Mutating an antibody Fv against replication protein RepA

The target was replication protein RepA from Candidatus Aenigmatarchaeota archaeon.

Target sequence: MFALRYIPKKISEINSKTDSRIAIVGKVIEQGENSFVLEDDSGKVEIESEEEVELNKTVRVFCSLTENQLKADIVQSLNGFDLNLFNKVKELYNKAGV

Starting Fv, with the heavy chain (HC) and light chain (LC) each numbered sequentially: VH: QVQLQQSGPGLVKPSQTLSLTCAISGDSISASKSSWNWIRQSPSRGLEWLGRIYYKSEWVNDYALSVKSRITINPDTSKNQFSLQLNSVTPEDTAVYYCARRESGTRYTLGIWGQGTLVTVSS VL: DIQMTQSPSSLSASVGDRVTITCRASQTIVFFQAWYQQKPGKAPKLLIYAIDNLASGVPSRFSGSGSGTDFTLTISSLQPEDFATYYCQQNLLPYTFGQGTKVEIK

This is the structural model for those sequences.
């Protein structure tokens, strides 16, 4: 898959009508039968995946969105990543206009 | 054409164990894209999800916090069925109990339901 | 847990009426919202899955819409067999349901 761009999104920013390829950072809070649930500071979303993901790990998930269904294309583990610190830094940049 | 057929007693005394069975036809209980759920319905609480079981390398259970200390859901692969046991029941556990299949391929929907079993908890 | 709140709790309508039932989630739900129909003595029956997808065998007069926290079930022209109780649901564990909306004959 050449020249594909994944747009970074918070879970609450996902728009099923306009989005097709998105990247979401969050914590795995549930493992299901063919899916997992990802949580960030804005919400929760279930992502279809055949691969196991580790519960309570912070991951970046590159997703395809079709017909109101998210499917994981790539799951990237973020070792040592502090989601709370990341969100705080992001919030400070937004307030500063950068 | 998946079908779910429930069985079990409709009257249980307080402090005893509620026990129900759901038989599956048209699908395997160990199917990797399905989970097997129990839901109950009462006038005071409406529809309330109780728990599920599914197979992914091993049997996995998830239970609602409200009943987690009292509930057990078990598979029986030889009979292609799954059970509900709820210990130490009170009159507040009186409800119609449903089994249901959730399938990830249909956007994670409870699409197939059993016929329902009214369980009355009364002396 | 995500709370689902339906409005109204009940309504009276005539055959041929357009009926609208709303549901609000306590948190943003991206796709995993469904609608069910239940008649007395029967199990719930799936009508709408993934917000706006019609389940197999469900008449086209039923439709779903919404996003974020606000979701709507619409029956464009009410039929005699549509007098029932309708439930919204969200499909993230723990699965939760609205309290129901009873649609009665006027």
């Amino acid at each position: 898959m050449f020249a594909l761009r994944y747009i970074p999104k918070k879970i609450s920013e996902i728009n099923s009508k306009t989005d097709s390829r998105i990247a979401i950072v969050g914590k795995v809070i549930e493992q299901g039968e063919n899916s997992f649930v990802l949580e960030d500071d804005s919400g929760k979303v279930e992502i279809e995946s055949e691969e196991e993901v580790e519960l309570n790990k912070t991951v970046r998930v590159f997703c395809s969105l079709t017909e109101n269904q998210l499917k994981a294309d790539i799951v990237q583990s973020l070792n040592g990543f502090d989601l709370n610190l990341f969100n705080k830094v992001k919030e400070l940049y937004n307030k500063a206009g950068v | 054409q998946v079908q779910l057929q429930q069985s079990g007693p409709g009257l249980v005394k307080p402090s005893q164990t509620l026990s129900l069975t759901c038989a599956i036809s048209g699908d395997s209980i160990s199917a990797s894209k399905s989970s097997w759920n129990w839901i109950r319905q009462s006038p005071s609480r409406g529809l309330e999800w109780l728990g599920r079981i599914y197979y992914k390398s091993e049997w996995v259970n998830d239970y609602a916090l409200s009943v987690k200390s009292r509930i057990t859901i078990n598979p029986d692969t030889s009979k292609n069925q799954f059970s509900l046991q709820l210990n130490s029941v009170t009159p507040e556990d009186t409800a119609v109990y449903y089994c249901a299949r959730r399938e990830s391929g249909t956007r994670y929907t409870l699409g197939i339901w059993g016929q329902g079993t009214l369980v009355t908890v009364s002396s | 847990d995500i709370q689902m709140t339906q409005s109204p709790s009940s309504l009276s309508a005539s055959v041929g009426d357009r009926v609208t039932i709303t549901c609000r989630a306590s948190q943003t739900i991206v796709f995993f919202q469904a609608w069910y129909q239940q008649k007395p003595g029967k199990a719930p029956k799936l009508l709408i899955y993934a917000i706006d997808n019609l389940a197999s065998g469900v008449p086209s007069r039923f439709s779903g819409s919404g996003s974020g926290t606000d979701f709507t079930l619409t029956i464009s022209s009410l039929q005699p067999e549509d007098f029932a109780t309708y439930y919204c649901q969200q499909n993230l564990l723990p699965y939760t349901f609205g309290q129901g909306t009873k649609v009665e004959i006027k």

All structures and binding outcomes here were predicted computationally, and none was measured in an experiment.

Step 1 was HC Ser34Val, in CDR-H1, where the serine only grazed target Glu33. Predicted affinity was essentially unchanged, and the starting design was retained. The valine made the same marginal contact. Next door, HC Lys33 gained packing against target Asn34 and a salt bridge to Glu48, with no evident benefit.

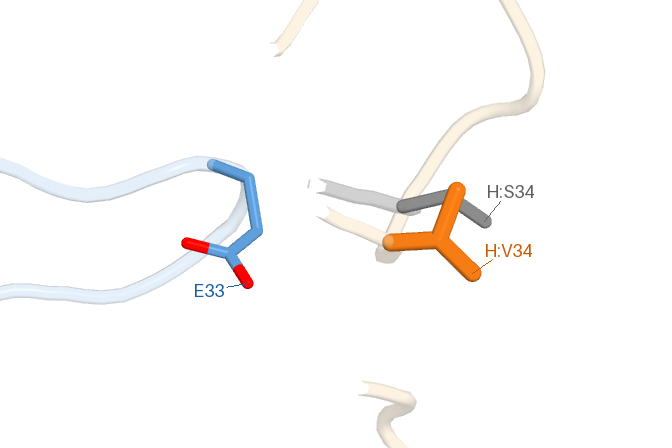
HC Ser34Val beside target Glu33, with the old side chain in gray, the new one in orange and the target in blue. These views use one predicted model apiece and draw its polar contacts as dashes; the text follows the consensus of the predictions, so the two can differ.

Step 2, HC Arg52Ile, replaced a CDR-H2 arginine that formed salt bridges with target Glu30 and Glu33. The result was a large predicted loss, and the mutation was dropped. The variant could not be placed reliably on the target. A short, branched hydrocarbon cannot pair with carboxylates, so the loss of charge pairing was the likely cause.

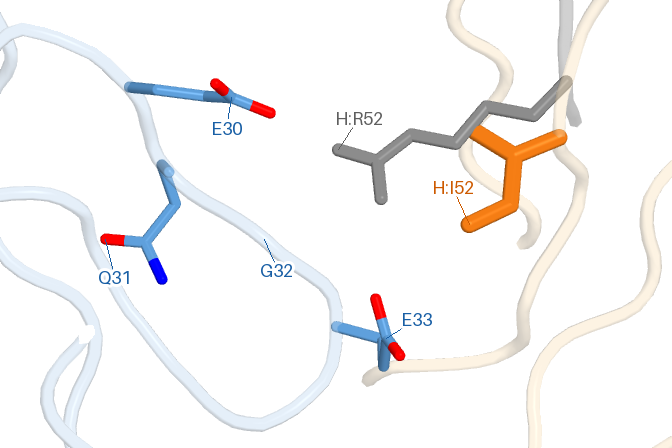
HC Arg52Ile with target Glu30, Gln31, Gly32 and Glu33.

Step 3 combined HC Lys56Leu/LC Phe31Pro. The lysine, in CDR-H2, hydrogen-bonded to the backbone of target Gly32 and Glu33 and rested against Glu33. The phenylalanine, in CDR-L1, lay against target Ser16, Leu65, Asn68, Gln69 and Leu70. Predicted affinity was much lower, so the starting design stayed. No dependable bound structure emerged. Leucine lacks the lysine's hydrogen-bonding amine, while proline removes a broad ring and constrains the loop, and either change could have been responsible.

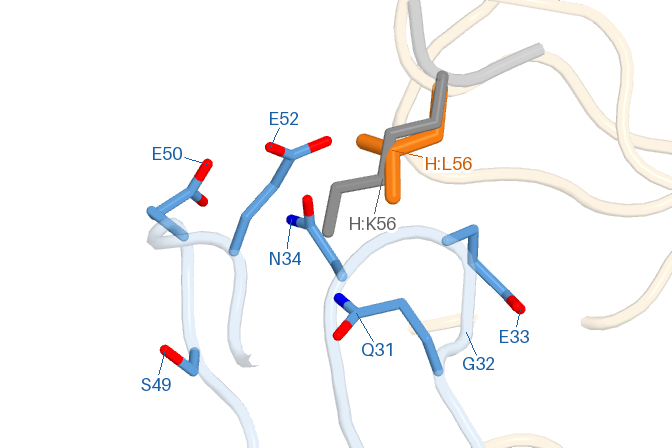
HC Lys56Leu laid onto the earlier design's pose, near target Gly32, Glu33, Ser49 and Glu52.

Step 4 made two CDR-H2 mutations, HC Tyr54Phe/Val60Tyr. The tyrosine lay over target Gly32 and Glu33 and hydrogen-bonded to the backbone of Gln31, whereas the valine had no consistent partner on the target. The predicted effect was positive, and this became the best design so far. HC Phe54 kept the packing without the hydrogen bond, and HC Tyr60 reached target Glu52 with a hydrogen bond of its own. HC Lys56 left target Gly32 and Glu33 for Glu52, HC Ser35 gained a hydrogen bond to target Glu33, and HC Lys33 settled against target Asn34. The wider footprint plausibly helped, although neither mutation was tested alone.

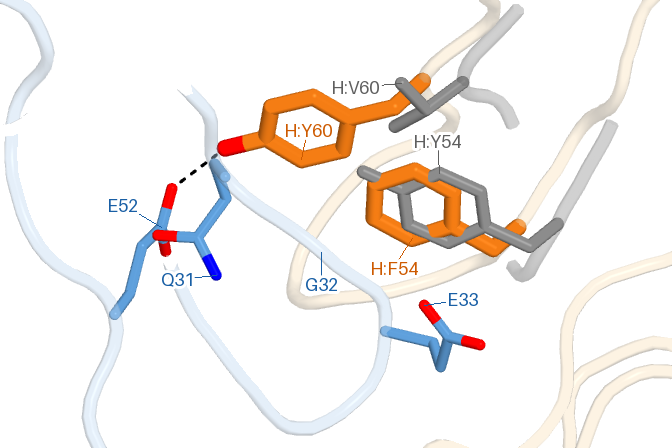
HC Tyr54Phe/Val60Tyr with target Gln31, Gly32, Glu33 and Glu52.

Step 5 applied HC Lys33His/Tyr108Gln to that design. The CDR-H1 lysine touched target Asn34. The CDR-H3 tyrosine now packed against target Glu33, Asn34 and Glu48, with hydrogen bonds to Asn34, its backbone and Glu48. Predicted affinity was lower, and the pair was set aside. HC His33 kept the contact with target Asn34 and added a hydrogen bond, but HC Gln108 only lay against target Glu46. HC Ser35 lost its bond to target Glu33, and HC Arg107 its bonds to target Glu67. Losing the tyrosine's combination of packing and hydrogen bonding seemed the likelier cause, though the histidine could not be excluded.

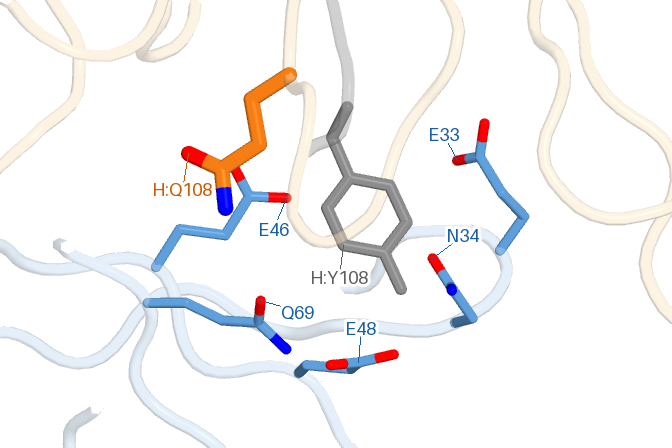
HC Tyr108Gln among target Glu33, Asn34, Glu46, Glu48 and Gln69.

In step 6, HC Tyr60Leu/Arg102Leu replaced the tyrosine bonded to target Glu52 and a CDR-H3 arginine that formed salt bridges with target Glu33 and Glu46. The predicted effect was strongly negative, and neither mutation was kept. The variant's position on the target was too uncertain to read contacts from. Leucine side chains offer glutamates neither charge nor hydrogen bonds, which probably mattered, but the share of each site remained unknown.

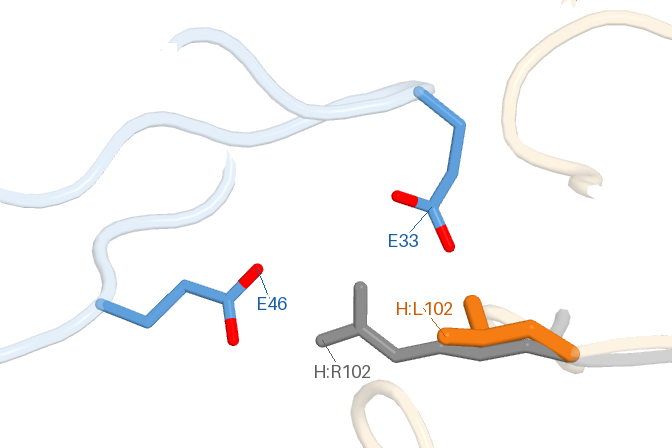
HC Arg102Leu laid onto the earlier design's pose, with target Glu33 and Glu46.

Step 7 was HC Phe54Lys, at the ring covering target Gly32 and Glu33. Predicted affinity fell far below that of the best design so far, so the phenylalanine stayed. No trustworthy binding arrangement was found. Despite the nearby glutamates, a positive charge did not suit this site. Glycine leaves the target's backbone exposed, and a flat ring probably covers it better than a flexible, charged chain.

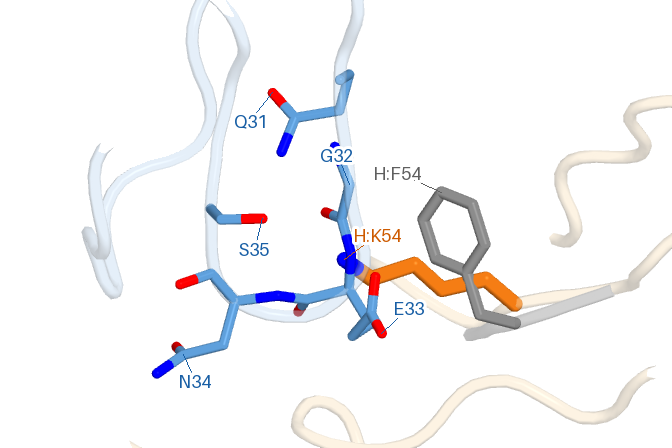
HC Phe54Lys laid onto the earlier design's pose, beside target Gln31 through Ser35.

Step 8, LC Asn53Lys, changed a CDR-L2 asparagine that only brushed target Glu67 and Asn68. It gave a predicted gain and was carried forward. The lysine packed against both residues and formed a salt bridge with target Glu67, while HC Arg107 gave up its own salt bridge to that glutamate. The added length and charge apparently turned a marginal contact into a useful one, enough to outweigh that exchange.

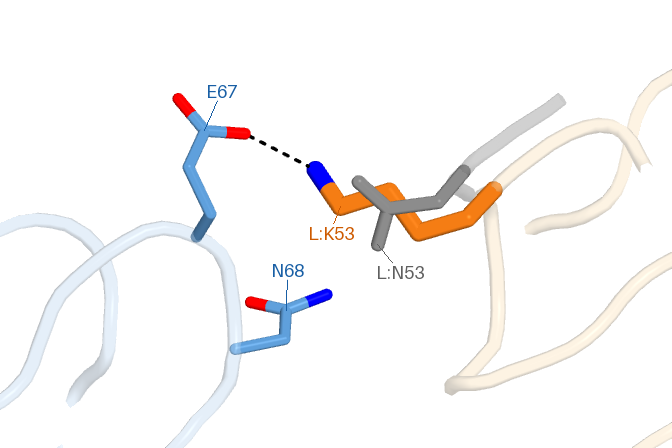
LC Asn53Lys with target Glu67 and Asn68.

Step 9 tested LC Phe31Asn. In the best design so far, this ring sat against target Ile14, Ser16, Leu65, Asn68 and Leu70. The outcome was a predicted loss, and the phenylalanine was retained. The asparagine made only glancing contact with target Val45, Glu46, Asn68 and Leu70. A small polar side chain probably could not fill this largely hydrophobic patch, and a new salt bridge from HC Lys33 to target Glu50 did not make up the difference.

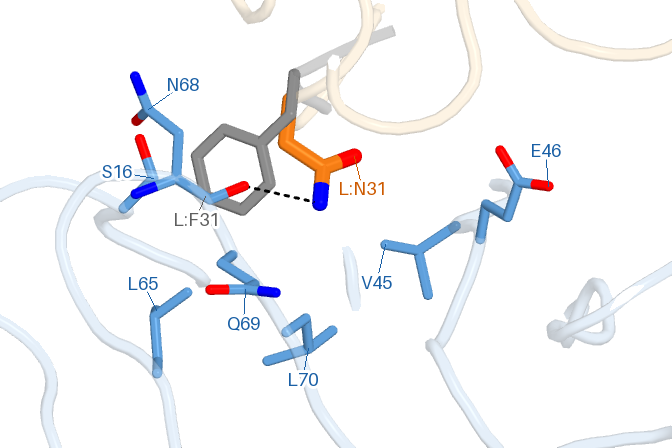
LC Phe31Asn near target Ser16, Val45, Leu65, Asn68 and Leu70.

Step 10 was LC Ala50Tyr, in CDR-L2, where the alanine's backbone hydrogen-bonded to target Asn68. Predicted affinity came out lower, and the mutation was not adopted. The tyrosine preserved that bond, packed against target Asn68 and Gln69, and hydrogen-bonded to Gln69. Elsewhere, packing was lost between HC Arg107 and target Gln69, HC Tyr60 and target Gln31, and HC Tyr108 and target Glu33. The bulky ring may have gained its local contacts at the expense of the heavy chain's fit.

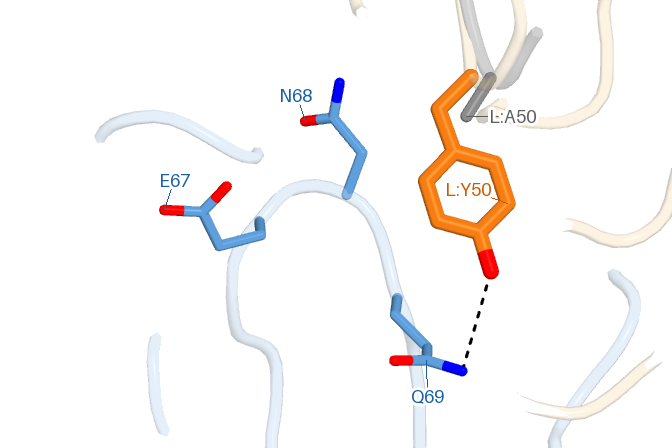
LC Ala50Tyr beside target Glu67, Asn68 and Gln69.

Step 11 introduced HC Arg52Lys. The arginine bridged target Glu30 and Glu33 and at this stage also bonded to the backbone of Gln31. The predicted effect was negative, so the arginine remained. The lysine held only the salt bridge to target Glu33, and neighboring CDR-H2 contacts rearranged. Charge alone seemed insufficient, probably because spanning both glutamates takes the longer reach and forked guanidinium group of arginine.

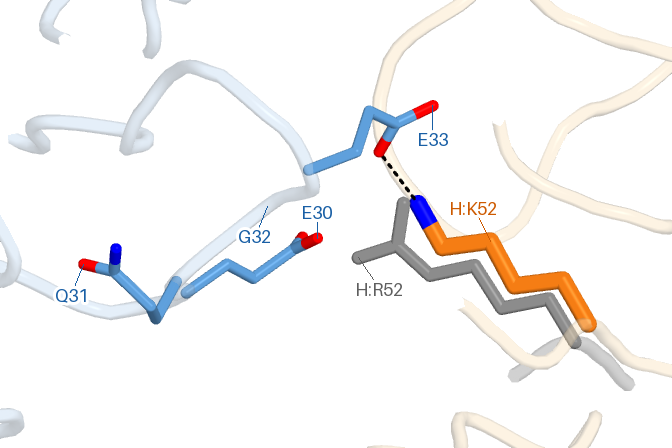
HC Arg52Lys facing target Glu30 through Glu33.

Step 12 paired LC Phe32Asn/Leu93Ala. The CDR-L1 phenylalanine rested on target Val45 and Glu46, and the CDR-L3 leucine packed against target Glu30 and bonded to it through its own backbone. Predicted affinity was higher, making this the best design so far. LC Asn32 hydrogen-bonded to target Glu46, LC Ala93 scarcely reached target Glu30, and LC Leu92 gained packing against target Glu46. An amide may suit that carboxylate better than a nonpolar ring, and the smaller side chains may have let LC Leu92 settle closer. The contributions of the two mutations were not separated.

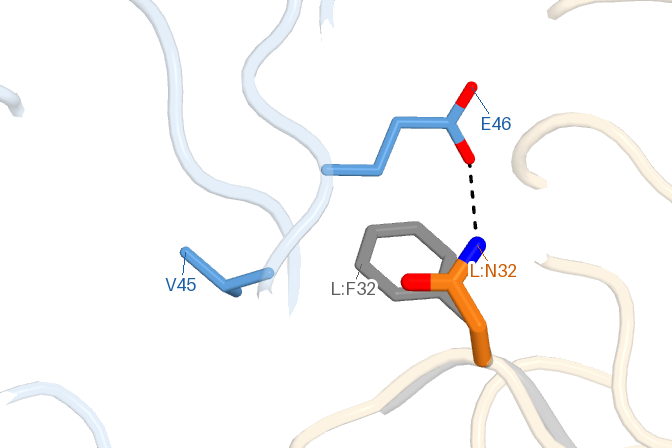
LC Phe32Asn with target Val45 and Glu46.

Step 13, LC Val30Ile, lengthened a CDR-L1 side chain that touched target Ile14 and Val45. The predicted effect was neutral, and the valine was kept. Isoleucine preserved those contacts and also reached target Ile11. The patch appeared to have room for the extra carbon without rewarding it.

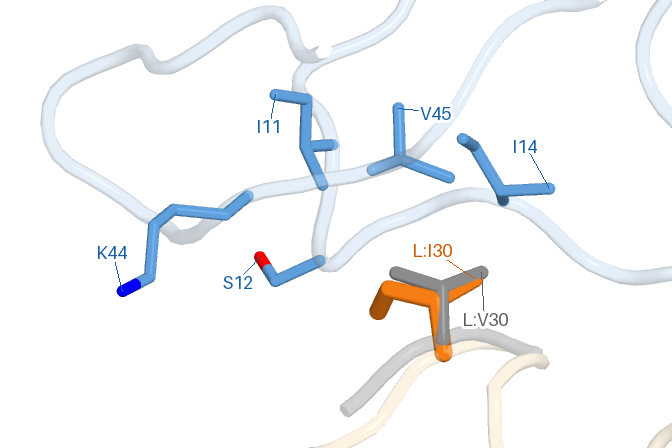
LC Val30Ile near target Ile11, Ile14 and Val45.

Step 14 was HC Arg52Leu/Phe54Leu, at the arginine paired with target Glu30 and Glu33 and the ring over target Gly32 and Glu33. A predicted loss followed, and both mutations were discarded. HC Leu52 had no persistent contact, and HC Leu54 touched only target Gly32. Hydrogen bonds from HC Lys56, Tyr60 and Arg107 also disappeared. Lost charge pairing and reduced packing were the likely causes. The contacts did not explain why this pair cost less than HC Arg52Ile had in the starting design.

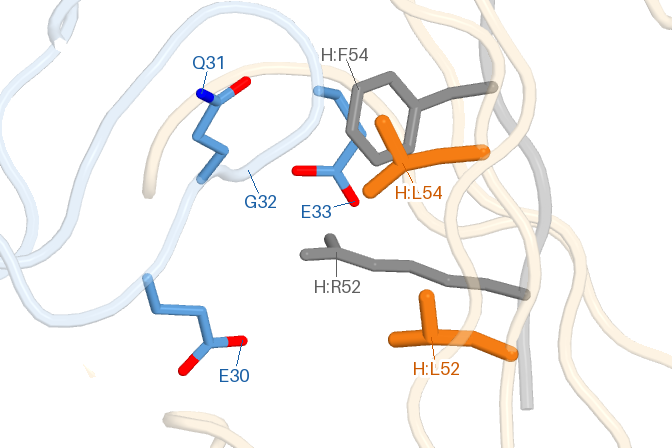
HC Arg52Leu/Phe54Leu with target Glu30, Gln31, Gly32 and Glu33.

Step 15 made LC Asn32Val/Leu92Gly. The asparagine bonded to target Glu46, and the CDR-L3 leucine lay across target Val37, Lys44 and Glu46. Predicted affinity was lower, leaving the step 12 design in place. The Fv shifted on the target, with LC Val32 against target Val37 and the backbone of LC Gly92 bonded to target Lys44. The heavy chain changed partners too: HC Arg102 gained a salt bridge to target Glu30, while HC Arg52 lost its bridge to target Glu33 and HC Phe54 left target Gly32. One or both of the replaced side chains probably helped hold the whole interface in register.

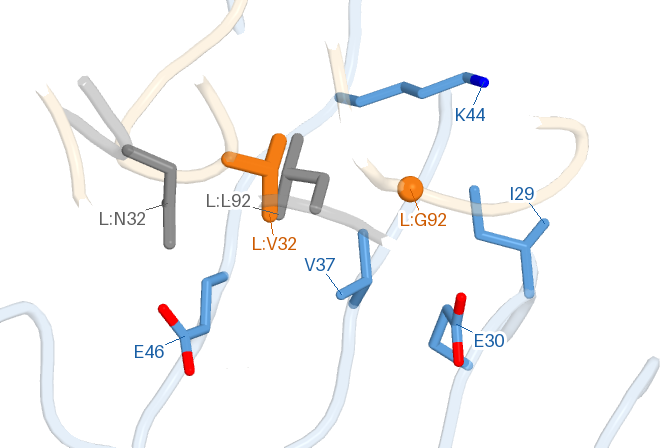
LC Asn32Val/Leu92Gly near target Glu30, Val37, Lys44 and Glu46.

In step 16, HC Ser35Ala removed the hydroxyl from a CDR-H1 serine that packed against target Glu33 and hydrogen-bonded to it. Predicted affinity hardly moved, and the serine stayed. The alanine kept only the packing, and HC Arg52 lost its salt bridge to target Glu33. Those bonds seemed dispensable, perhaps because HC Arg102 still engaged the same glutamate and now packed against it too.

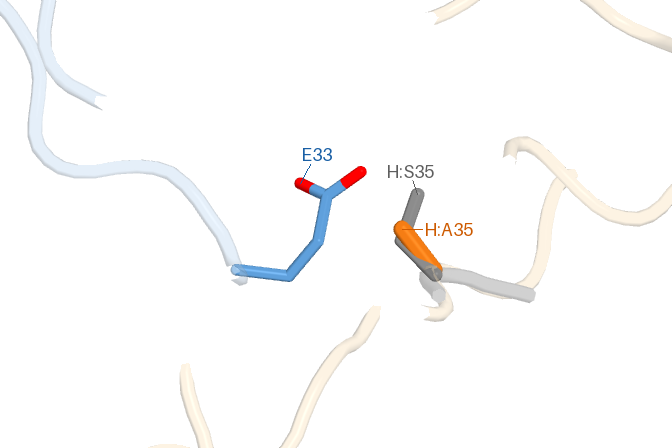
HC Ser35Ala beside target Glu33.

Step 17 combined HC Ser34Val/Glu103Asp. The serine lightly touched target Glu33, and the CDR-H3 glutamate had no regular contact with the target. There was no clear predicted gain or loss, and the pair was not carried forward. The valine remained marginal and the aspartate unengaged, though HC Lys33 picked up packing against target Glu50. Both sites probably lay too far to the edge for these changes to matter.

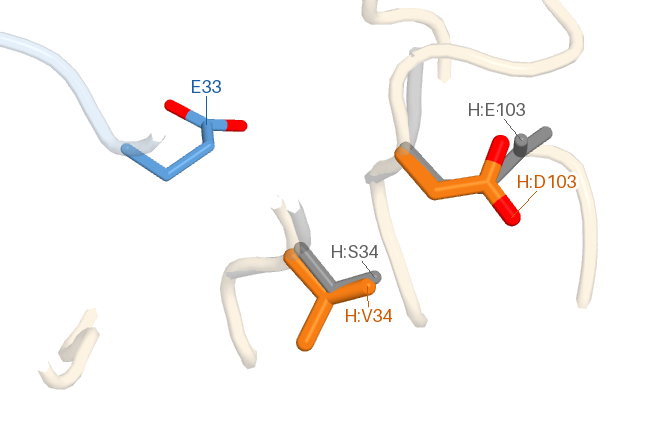
HC Ser34Val/Glu103Asp with target Glu33.

The best design overall was the one from step 12, carrying HC Tyr54Phe/Val60Tyr and LC Phe32Asn/Asn53Lys/Leu93Ala. Its predicted affinity was much higher than that of the starting Fv, and its interface was modelled with confidence.

Final sequence: VH: QVQLQQSGPGLVKPSQTLSLTCAISGDSISASKSSWNWIRQSPSRGLEWLGRIFYKSEWYNDYALSVKSRITINPDTSKNQFSLQLNSVTPEDTAVYYCARRESGTRYTLGIWGQGTLVTVSS VL: DIQMTQSPSSLSASVGDRVTITCRASQTIVFNQAWYQQKPGKAPKLLIYAIDKLASGVPSRFSGSGSGTDFTLTISSLQPEDFATYYCQQNLAPYTFGQGTKVEIK

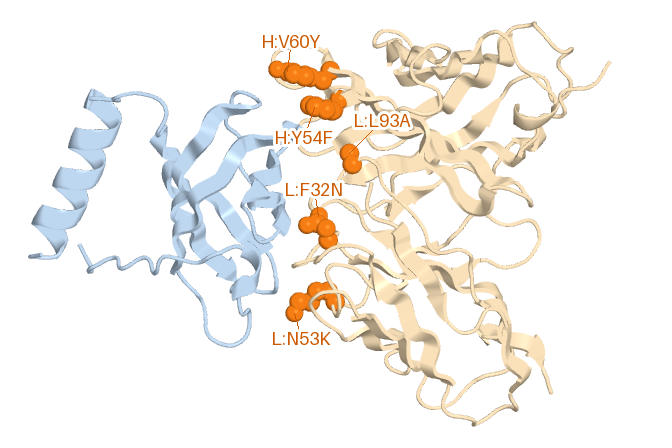
The whole final complex, with the target in pale blue, the Fv in pale orange and the side chains that differ from the start as orange spheres.

On the acidic part of this target, the predictions favored well-placed positive charges and hydrogen-bond donors. HC Arg52 spanned target Glu30 and Glu33, HC Arg102 paired with target Glu33 and Glu46, and LC Lys53 met target Glu67, the only predicted gain traced to a single mutation. HC Tyr60 toward target Glu52 and LC Asn32 toward target Glu46 were also favored, each as part of a pair.

For packing, the predictions favored aromatic rings at HC 54, over target Gly32 and Glu33, and at LC 31, in the patch around target Ile14, Leu65 and Leu70. Paired mutations gave less direct support for keeping HC Tyr108 against target Asn34 and Glu48, and LC Leu92 against target Val37, Lys44 and Glu46. LC 50 did better small, while modest changes at HC 34, 35 and 103 and LC 30 made little difference.

The predictions argued against replacing HC Arg52, even with lysine, and against trading polar partners of the glutamates for aliphatic side chains, though HC Ser35Ala was tolerated. They also disfavored lysine at HC 54, a small polar residue at LC 31 and a bulky ring at LC 50. Added charge or contact appeared to help only where the side chain also fitted the local shape.